# Side-chain replacements in a nanobody against a DUF5655 domain

The target is a bacterial DUF5655 domain-containing protein: MGNHVEIETFIDQWPESSNGCQAVFSRLYDFLKRLSGTRIEFHARPGITYSLRGVPQNDSHYPLFVMIDVIDDQPRWLSVCFYEQLVNDAEGRGDTVPGGLLGEDGLCFDVESEDEELIHYLMQLIAEACEAVGE

The starting nanobody, numbered sequentially along its chain, is: QVQLAETGGGLVQPGGARTLSCAASESFSNFDVVGWYRQAPGKPRELVAEILGKTYKNYGDSLKGRFTISRDNAANTVNLQMNNLAPEDTALYYCNAFLYVPSGSEDYWGQGTQVTVSS

Co-folded model of the target and the binder:
Amino acid sequence: MGNHVEIETFIDQWPESSNGCQAVFSRLYDFLKRLSGTRIEFHARPGITYSLRGVPQNDSHYPLFVMIDVIDDQPRWLSVCFYEQLVNDAEGRGDTVPGGLLGEDGLCFDVESEDEELIHYLMQLIAEACEAVGE
Amino acid sequence: QVQLAETGGGLVQPGGARTLSCAASESFSNFDVVGWYRQAPGKPRELVAEILGKTYKNYGDSLKGRFTISRDNAANTVNLQMNNLAPEDTALYYCNAFLYVPSGSEDYWGQGTQVTVSS
């Protein structure tokens, strides 16, 4: 597993905000921890982004299956990105960001509030991506 | 209130097979995780298998290959196929549904179905 103490400390030290993104990040992190056969990486660039990444445990064509970035604005918000090939965005809720995922096009979702429907939709995509990356 | 009902338990000879089924009072698609747990006498409850989202499957240690979880959307059931059963698999098997909510999480459990593998 990744550095859970560092991630939990990051969540605990989240600046006060009314948008609920701390809670969303925590829920997505808890869901990600539940995906057996994967690793979690955390890449902090204070003042810029904090990147939580779901990484396949075995060799894969893709270096990760999901990237959950905390954008260090005021207030903080989340950008959740996938390689398009790993998920089916059936509801068309994401935006393609050219070069936005480690130099390749990313399918990205902005999370600026505690939008329950979006959060559960993202959990479904995370699980789908995790399965697809291991194929 | 979500209700889960397990069926398919009973007495099985060693080496035998059994399929457990869980029905729910609402669509299983309403939950983030659905699955099966078991508890043998004097032991803690342990994960057998679960489905995260639509298709991602986790299995308890050393159960993958013998046990297979599946979802039947038309029947609205979550099923557990158990093969090559041994006395160590004797337990009360519980269906579980799990949902993340703003206040934490909601966990729903069935009453369990007993599987007994003769020694």

All structures and outcomes here are computed, and none comes from a binding measurement.

1. D32S+Y56S ranks far lower than the starting design, which remains the template for further replacements. In CDR1, D32 hydrogen-bonds to target H120 and touches M123. In CDR2, Y56 lies against target L35, A127, C130 and E131 and hydrogen-bonds to the backbone of S36. With two serines, the nanobody cannot be placed reliably. Serine is probably too small to replace these contacts, though either change could be responsible.

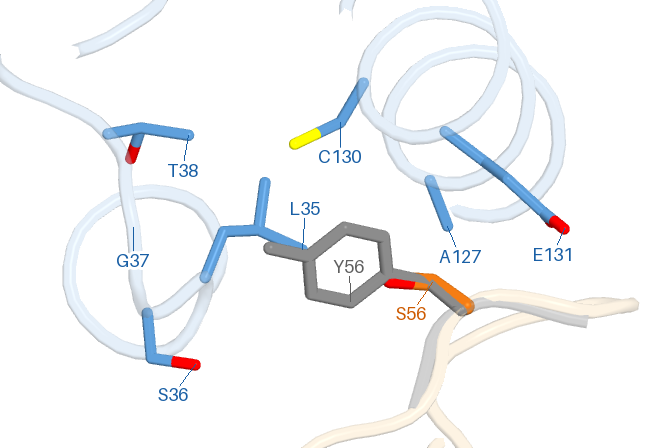
Y56S, overlaid on the template's pose, near target L35, S36, A127, C130 and E131, with the old side chain gray, the new one orange and target residues blue. The close-ups each come from a single predicted structure, whose polar contacts are dashed; the text follows the consensus of the predictions, so the two can differ.

2. N58Q, in CDR2, comes out ahead in the prediction and becomes the template. Both amides hydrogen-bond to the target backbone at R34 and S36 and to the S36 side chain. Glutamine's extra methylene may let it reach the same partners more comfortably. Elsewhere, binder P102 gains contact with target R27.

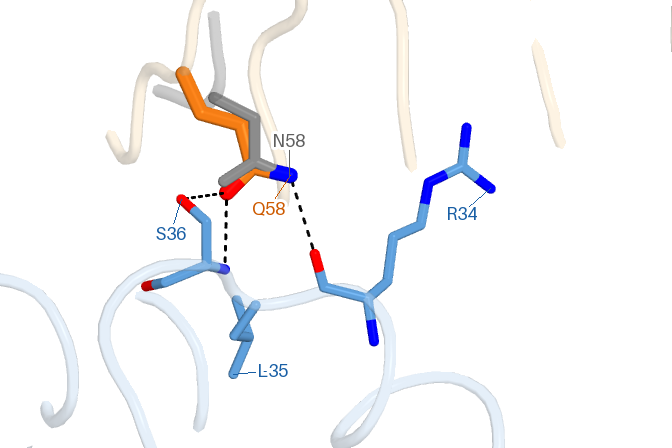
N58Q beside target R34, L35 and S36.

3. L52E+F98I is computed to be strongly unfavorable and is dropped. L52 in CDR2 rests against target F31 and R34, and F98 in CDR3 also lies along R34. The variant has no dependable binding geometry. Burying a carboxylate beside a phenyl ring could be costly, as could losing the flat aromatic face against arginine, but this pair cannot separate the two effects.

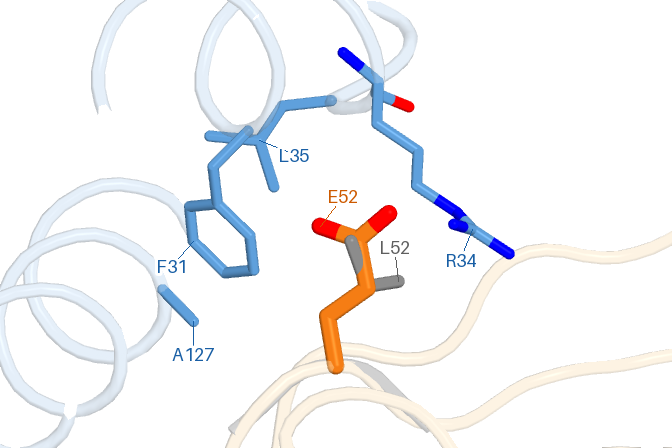
L52E, overlaid on the template's pose, near target F31, R34, L35 and A127.

4. E50D ranks much lower, so the template keeps its glutamate. This CDR2 residue forms a salt bridge with target R34, whereas aspartate makes no lasting target contact. Binder T55, L99 and P102 also lose contacts with target E131, H120 and R27, respectively. The charge is the same, which suggests that the shorter side chain cannot reach the arginine.

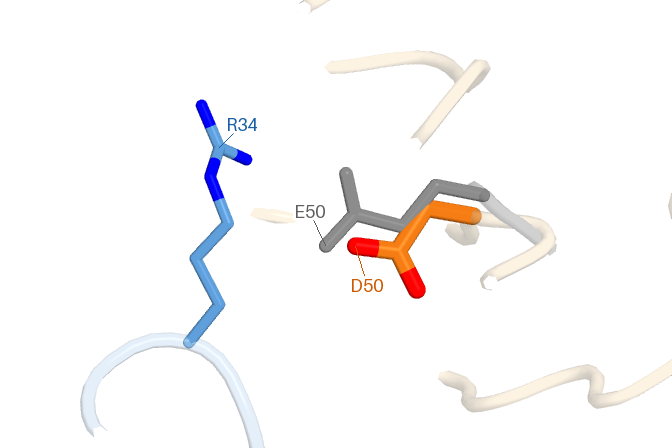
E50D beside target R34.

5. Q58N+F98G comes out behind and is not kept. Asparagine retains the hydrogen bonds to target R34 and S36, but glycine gives up the ring's contact with R34. Binder Y37 and Y100 gain hydrogen bonds to that arginine, while T55 loses target E131 and P102 loses target E116. Since Q58N undoes an earlier gain, the decline cannot be assigned to glycine alone.

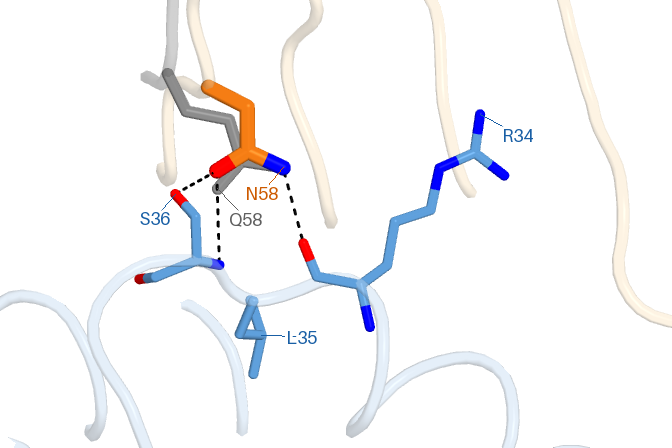
Q58N beside target R34, L35 and S36.

6. For T55H, in CDR2, the prediction is very unfavorable, and the template stays. The threonine hydrogen-bonds to target E131, but with histidine no trustworthy pose emerges. An imidazole can also donate a hydrogen bond, so its bulk or geometry is the likelier problem.

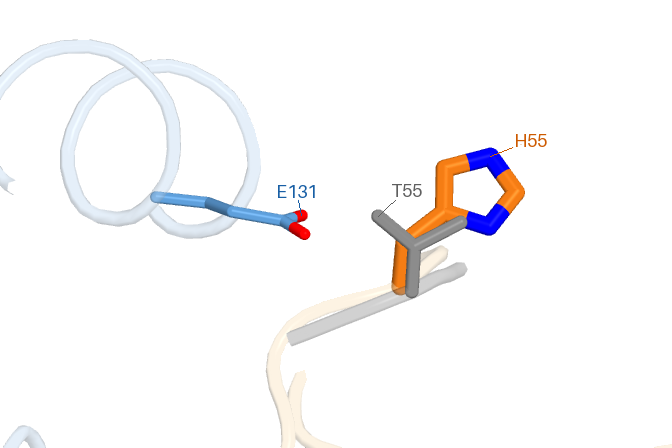
T55H, overlaid on the template's pose, beside target E131.

7. S29A, in CDR1, ranks about level with the template and is not adopted. Serine only grazes target Q124, and alanine has no persistent partner. The hydroxyl appears to contribute little.

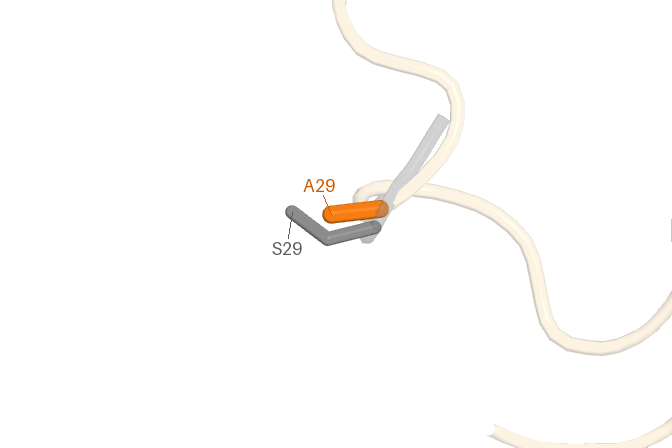
S29A, with no target residue close enough to be drawn.

8. F98Y falls far behind in the prediction and is discarded. Phenylalanine lies against target R34, and adding a single hydroxyl leaves the complex without a reliable pose. The glycine variant could still be placed, so the trouble may be less a lost contact than a polar tip that the site cannot accommodate.

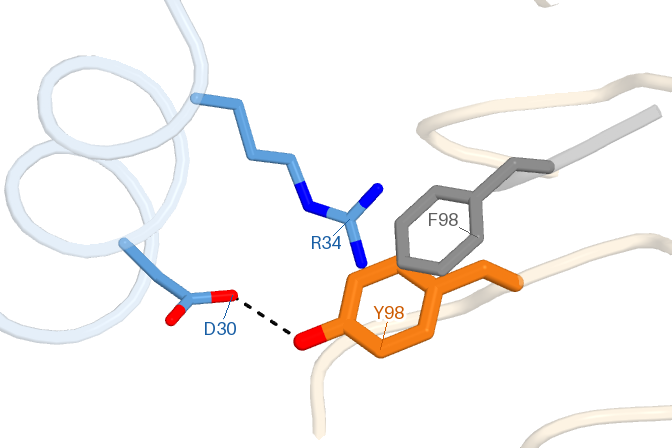
F98Y near target D30 and R34.

9. Y56L ranks far higher and becomes the template. Leucine keeps the contacts with target A127, C130 and E131 but gives up the tyrosine's contact with L35 and hydrogen bond to the S36 backbone. Binder P102 also loses target R27. These losses do not explain the gain, though a compact aliphatic group may fit this largely nonpolar helical patch better than a long phenol.

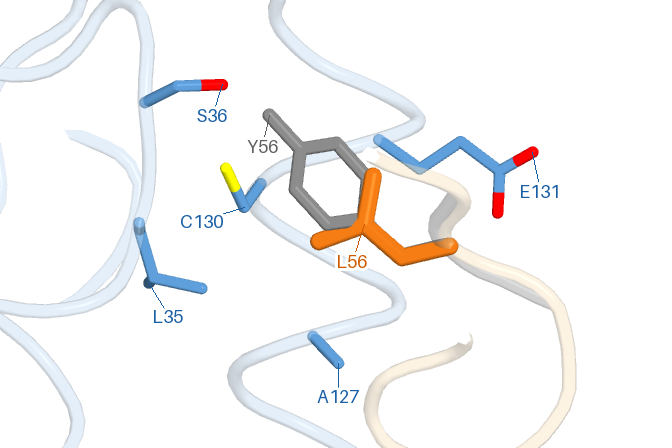
Y56L among target L35, S36, A127, C130 and E131.

10. D32N+L99I is computed to be favorable, and both replacements join the template. Asparagine preserves the hydrogen bond to target H120 while losing contact with M123. Neither residue at CDR3 position 99 touches the target consistently, but neighboring Y100 gains a hydrogen bond to the backbone of target F31. Removing a charge or adjusting the loop could each help, and neither change is tested alone.

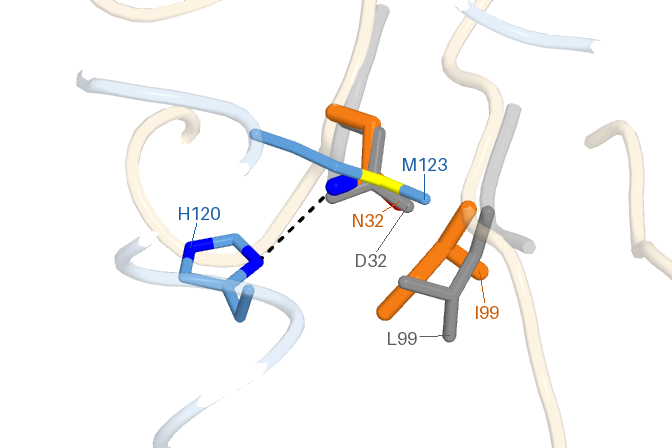
D32N+L99I, with target H120 and M123.

11. K54L+T55S, both in CDR2, leaves the ranking essentially unchanged and is not carried forward. Leucine touches target Q124 as lysine does, and serine keeps the hydrogen bond to target E131. The lysine's contribution may come from its hydrocarbon stem more than its charge.

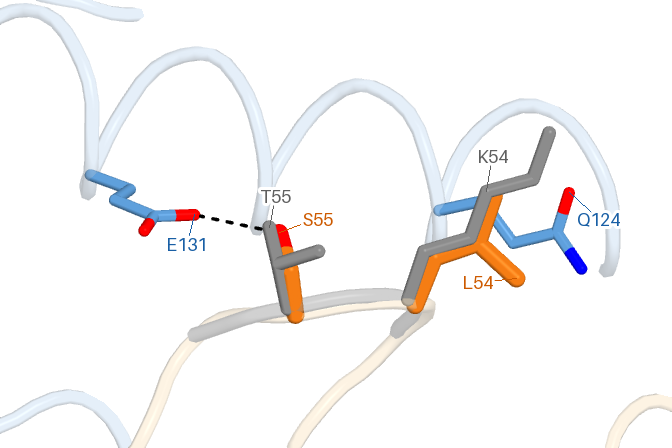
K54L+T55S beside target Q124 and E131.

12. With Q58Y, the design ranks far lower, and glutamine stays. In the template, Q58 hydrogen-bonds to target R34 and S36 and nestles against L35 and S36. The tyrosine variant cannot be positioned with confidence. A rigid ring probably cannot reproduce the pairing of donor and acceptor that either amide offers this stretch of backbone.

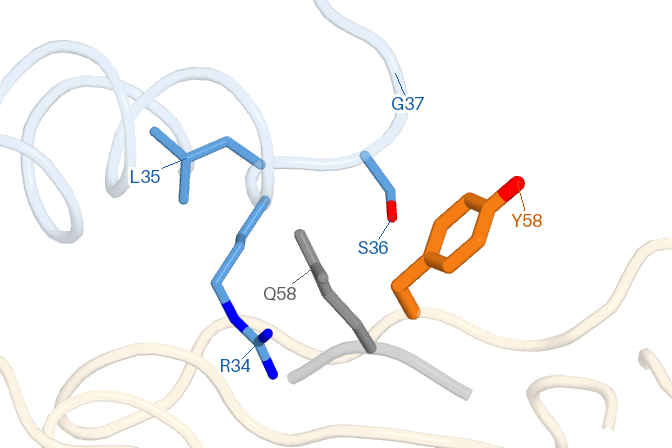
Q58Y beside target R34, L35, S36 and G37.

13. V33I, in CDR1, comes out roughly even, so valine is retained. Both side chains touch target R34, and isoleucine also reaches target F31. There seems to be room for the extra carbon, but the added contact brings no clear predicted benefit.

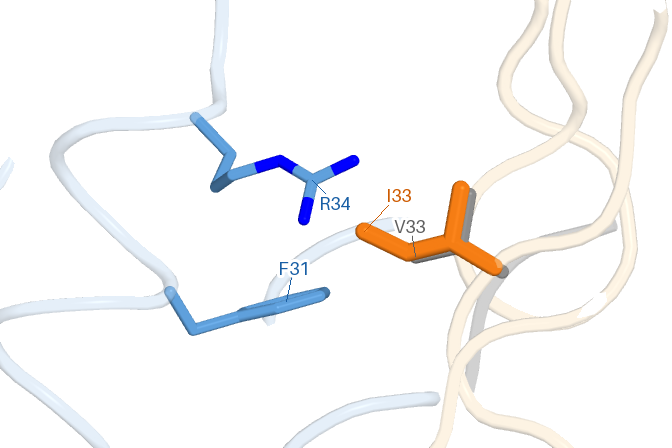
V33I beside target F31 and R34.

14. F31G+N32R, in CDR1, is strongly unfavorable in the computation and is set aside. Binder F31 only brushes target H120, while N32 hydrogen-bonds to it. The variant yields no credible pose. Glycine may loosen the loop, and arginine may be too long for the histidine contact, but their separate effects are unknown.

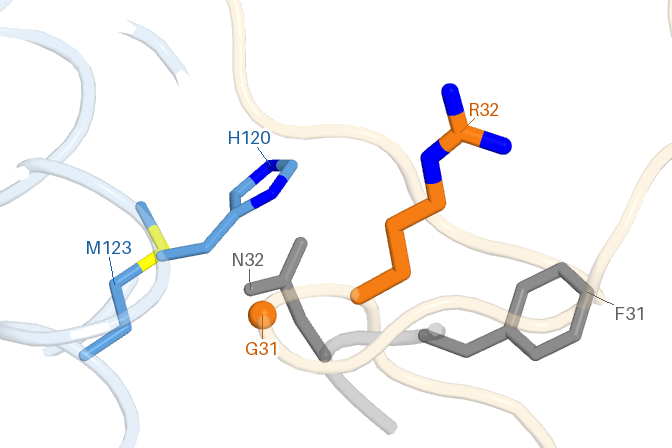
F31G+N32R near target H120 and M123.

15. T55S alone ranks about the same as the template, which is kept. The hydrogen bond to target E131 survives, so threonine's methyl group seems dispensable. Taken with the histidine variant, this suggests that a small hydroxyl-bearing residue suits the position.

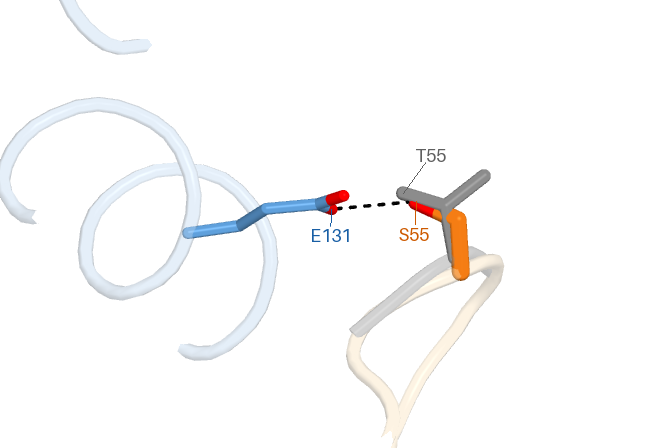
T55S beside target E131.

16. S29L is computed to be about neutral and is not adopted. In this template, position 29 hydrogen-bonds to target H120 through its own backbone, and leucine does the same. A main-chain contact is consistent with the similar showing of serine, alanine and leucine.

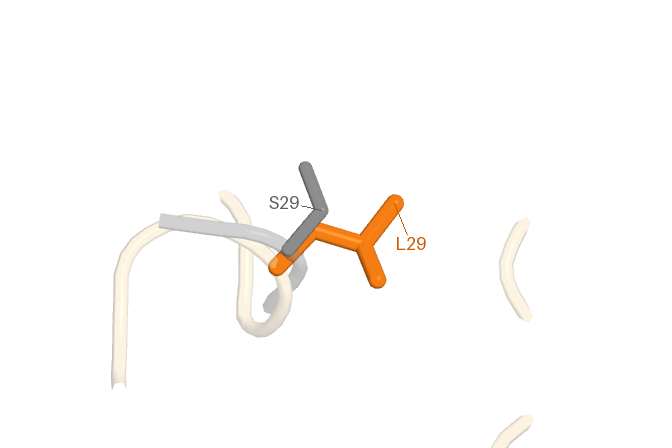
S29L, with no target residue near enough to be shown.

The best design is the template from variant 10, carrying D32N+Y56L+N58Q+L99I. It ranks far higher than the start and has a confidently predicted interface. Its sequence is: QVQLAETGGGLVQPGGARTLSCAASESFSNFNVVGWYRQAPGKPRELVAEILGKTLKQYGDSLKGRFTISRDNAANTVNLQMNNLAPEDTALYYCNAFIYVPSGSEDYWGQGTQVTVSS

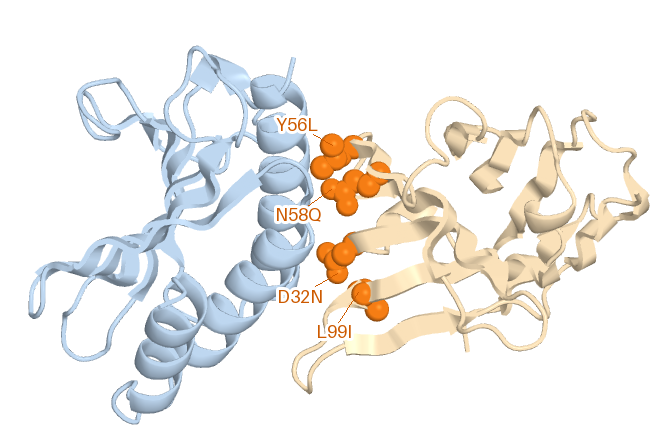
The whole final complex, with the target pale blue, the binder pale orange and the side chains that differ from the start as orange spheres.

Against this target, the predictions favor surrounding R34 with a glutamate at binder position 50, long enough for the salt bridge, and nonpolar side chains at 33, 52 and 98. Phenylalanine is the best residue tried at 98. The target backbone at R34 and S36 calls for an amide at 58, preferably glutamine. The patch formed by target A127, C130 and E131 favors leucine over tyrosine at 56, with threonine or serine at 55 to hydrogen-bond to E131.

In the best model, binder N32 hydrogen-bonds to target H120, though its advantage is seen only together with I99. Binder Y100 spans target R27, D30, F31 and M123, with V101 and P102 contacting R27 and E116, but these three positions are never varied. Positions 29, 33 and 54 tolerate the replacements tried without clear gain.

The predictions argue against E50D, T55H, Q58Y and F98Y individually, and against D32S+Y56S, L52E+F98I, Q58N+F98G and F31G+N32R as pairs. Overall, they favor side chains of the right reach and shape over simply adding contacts.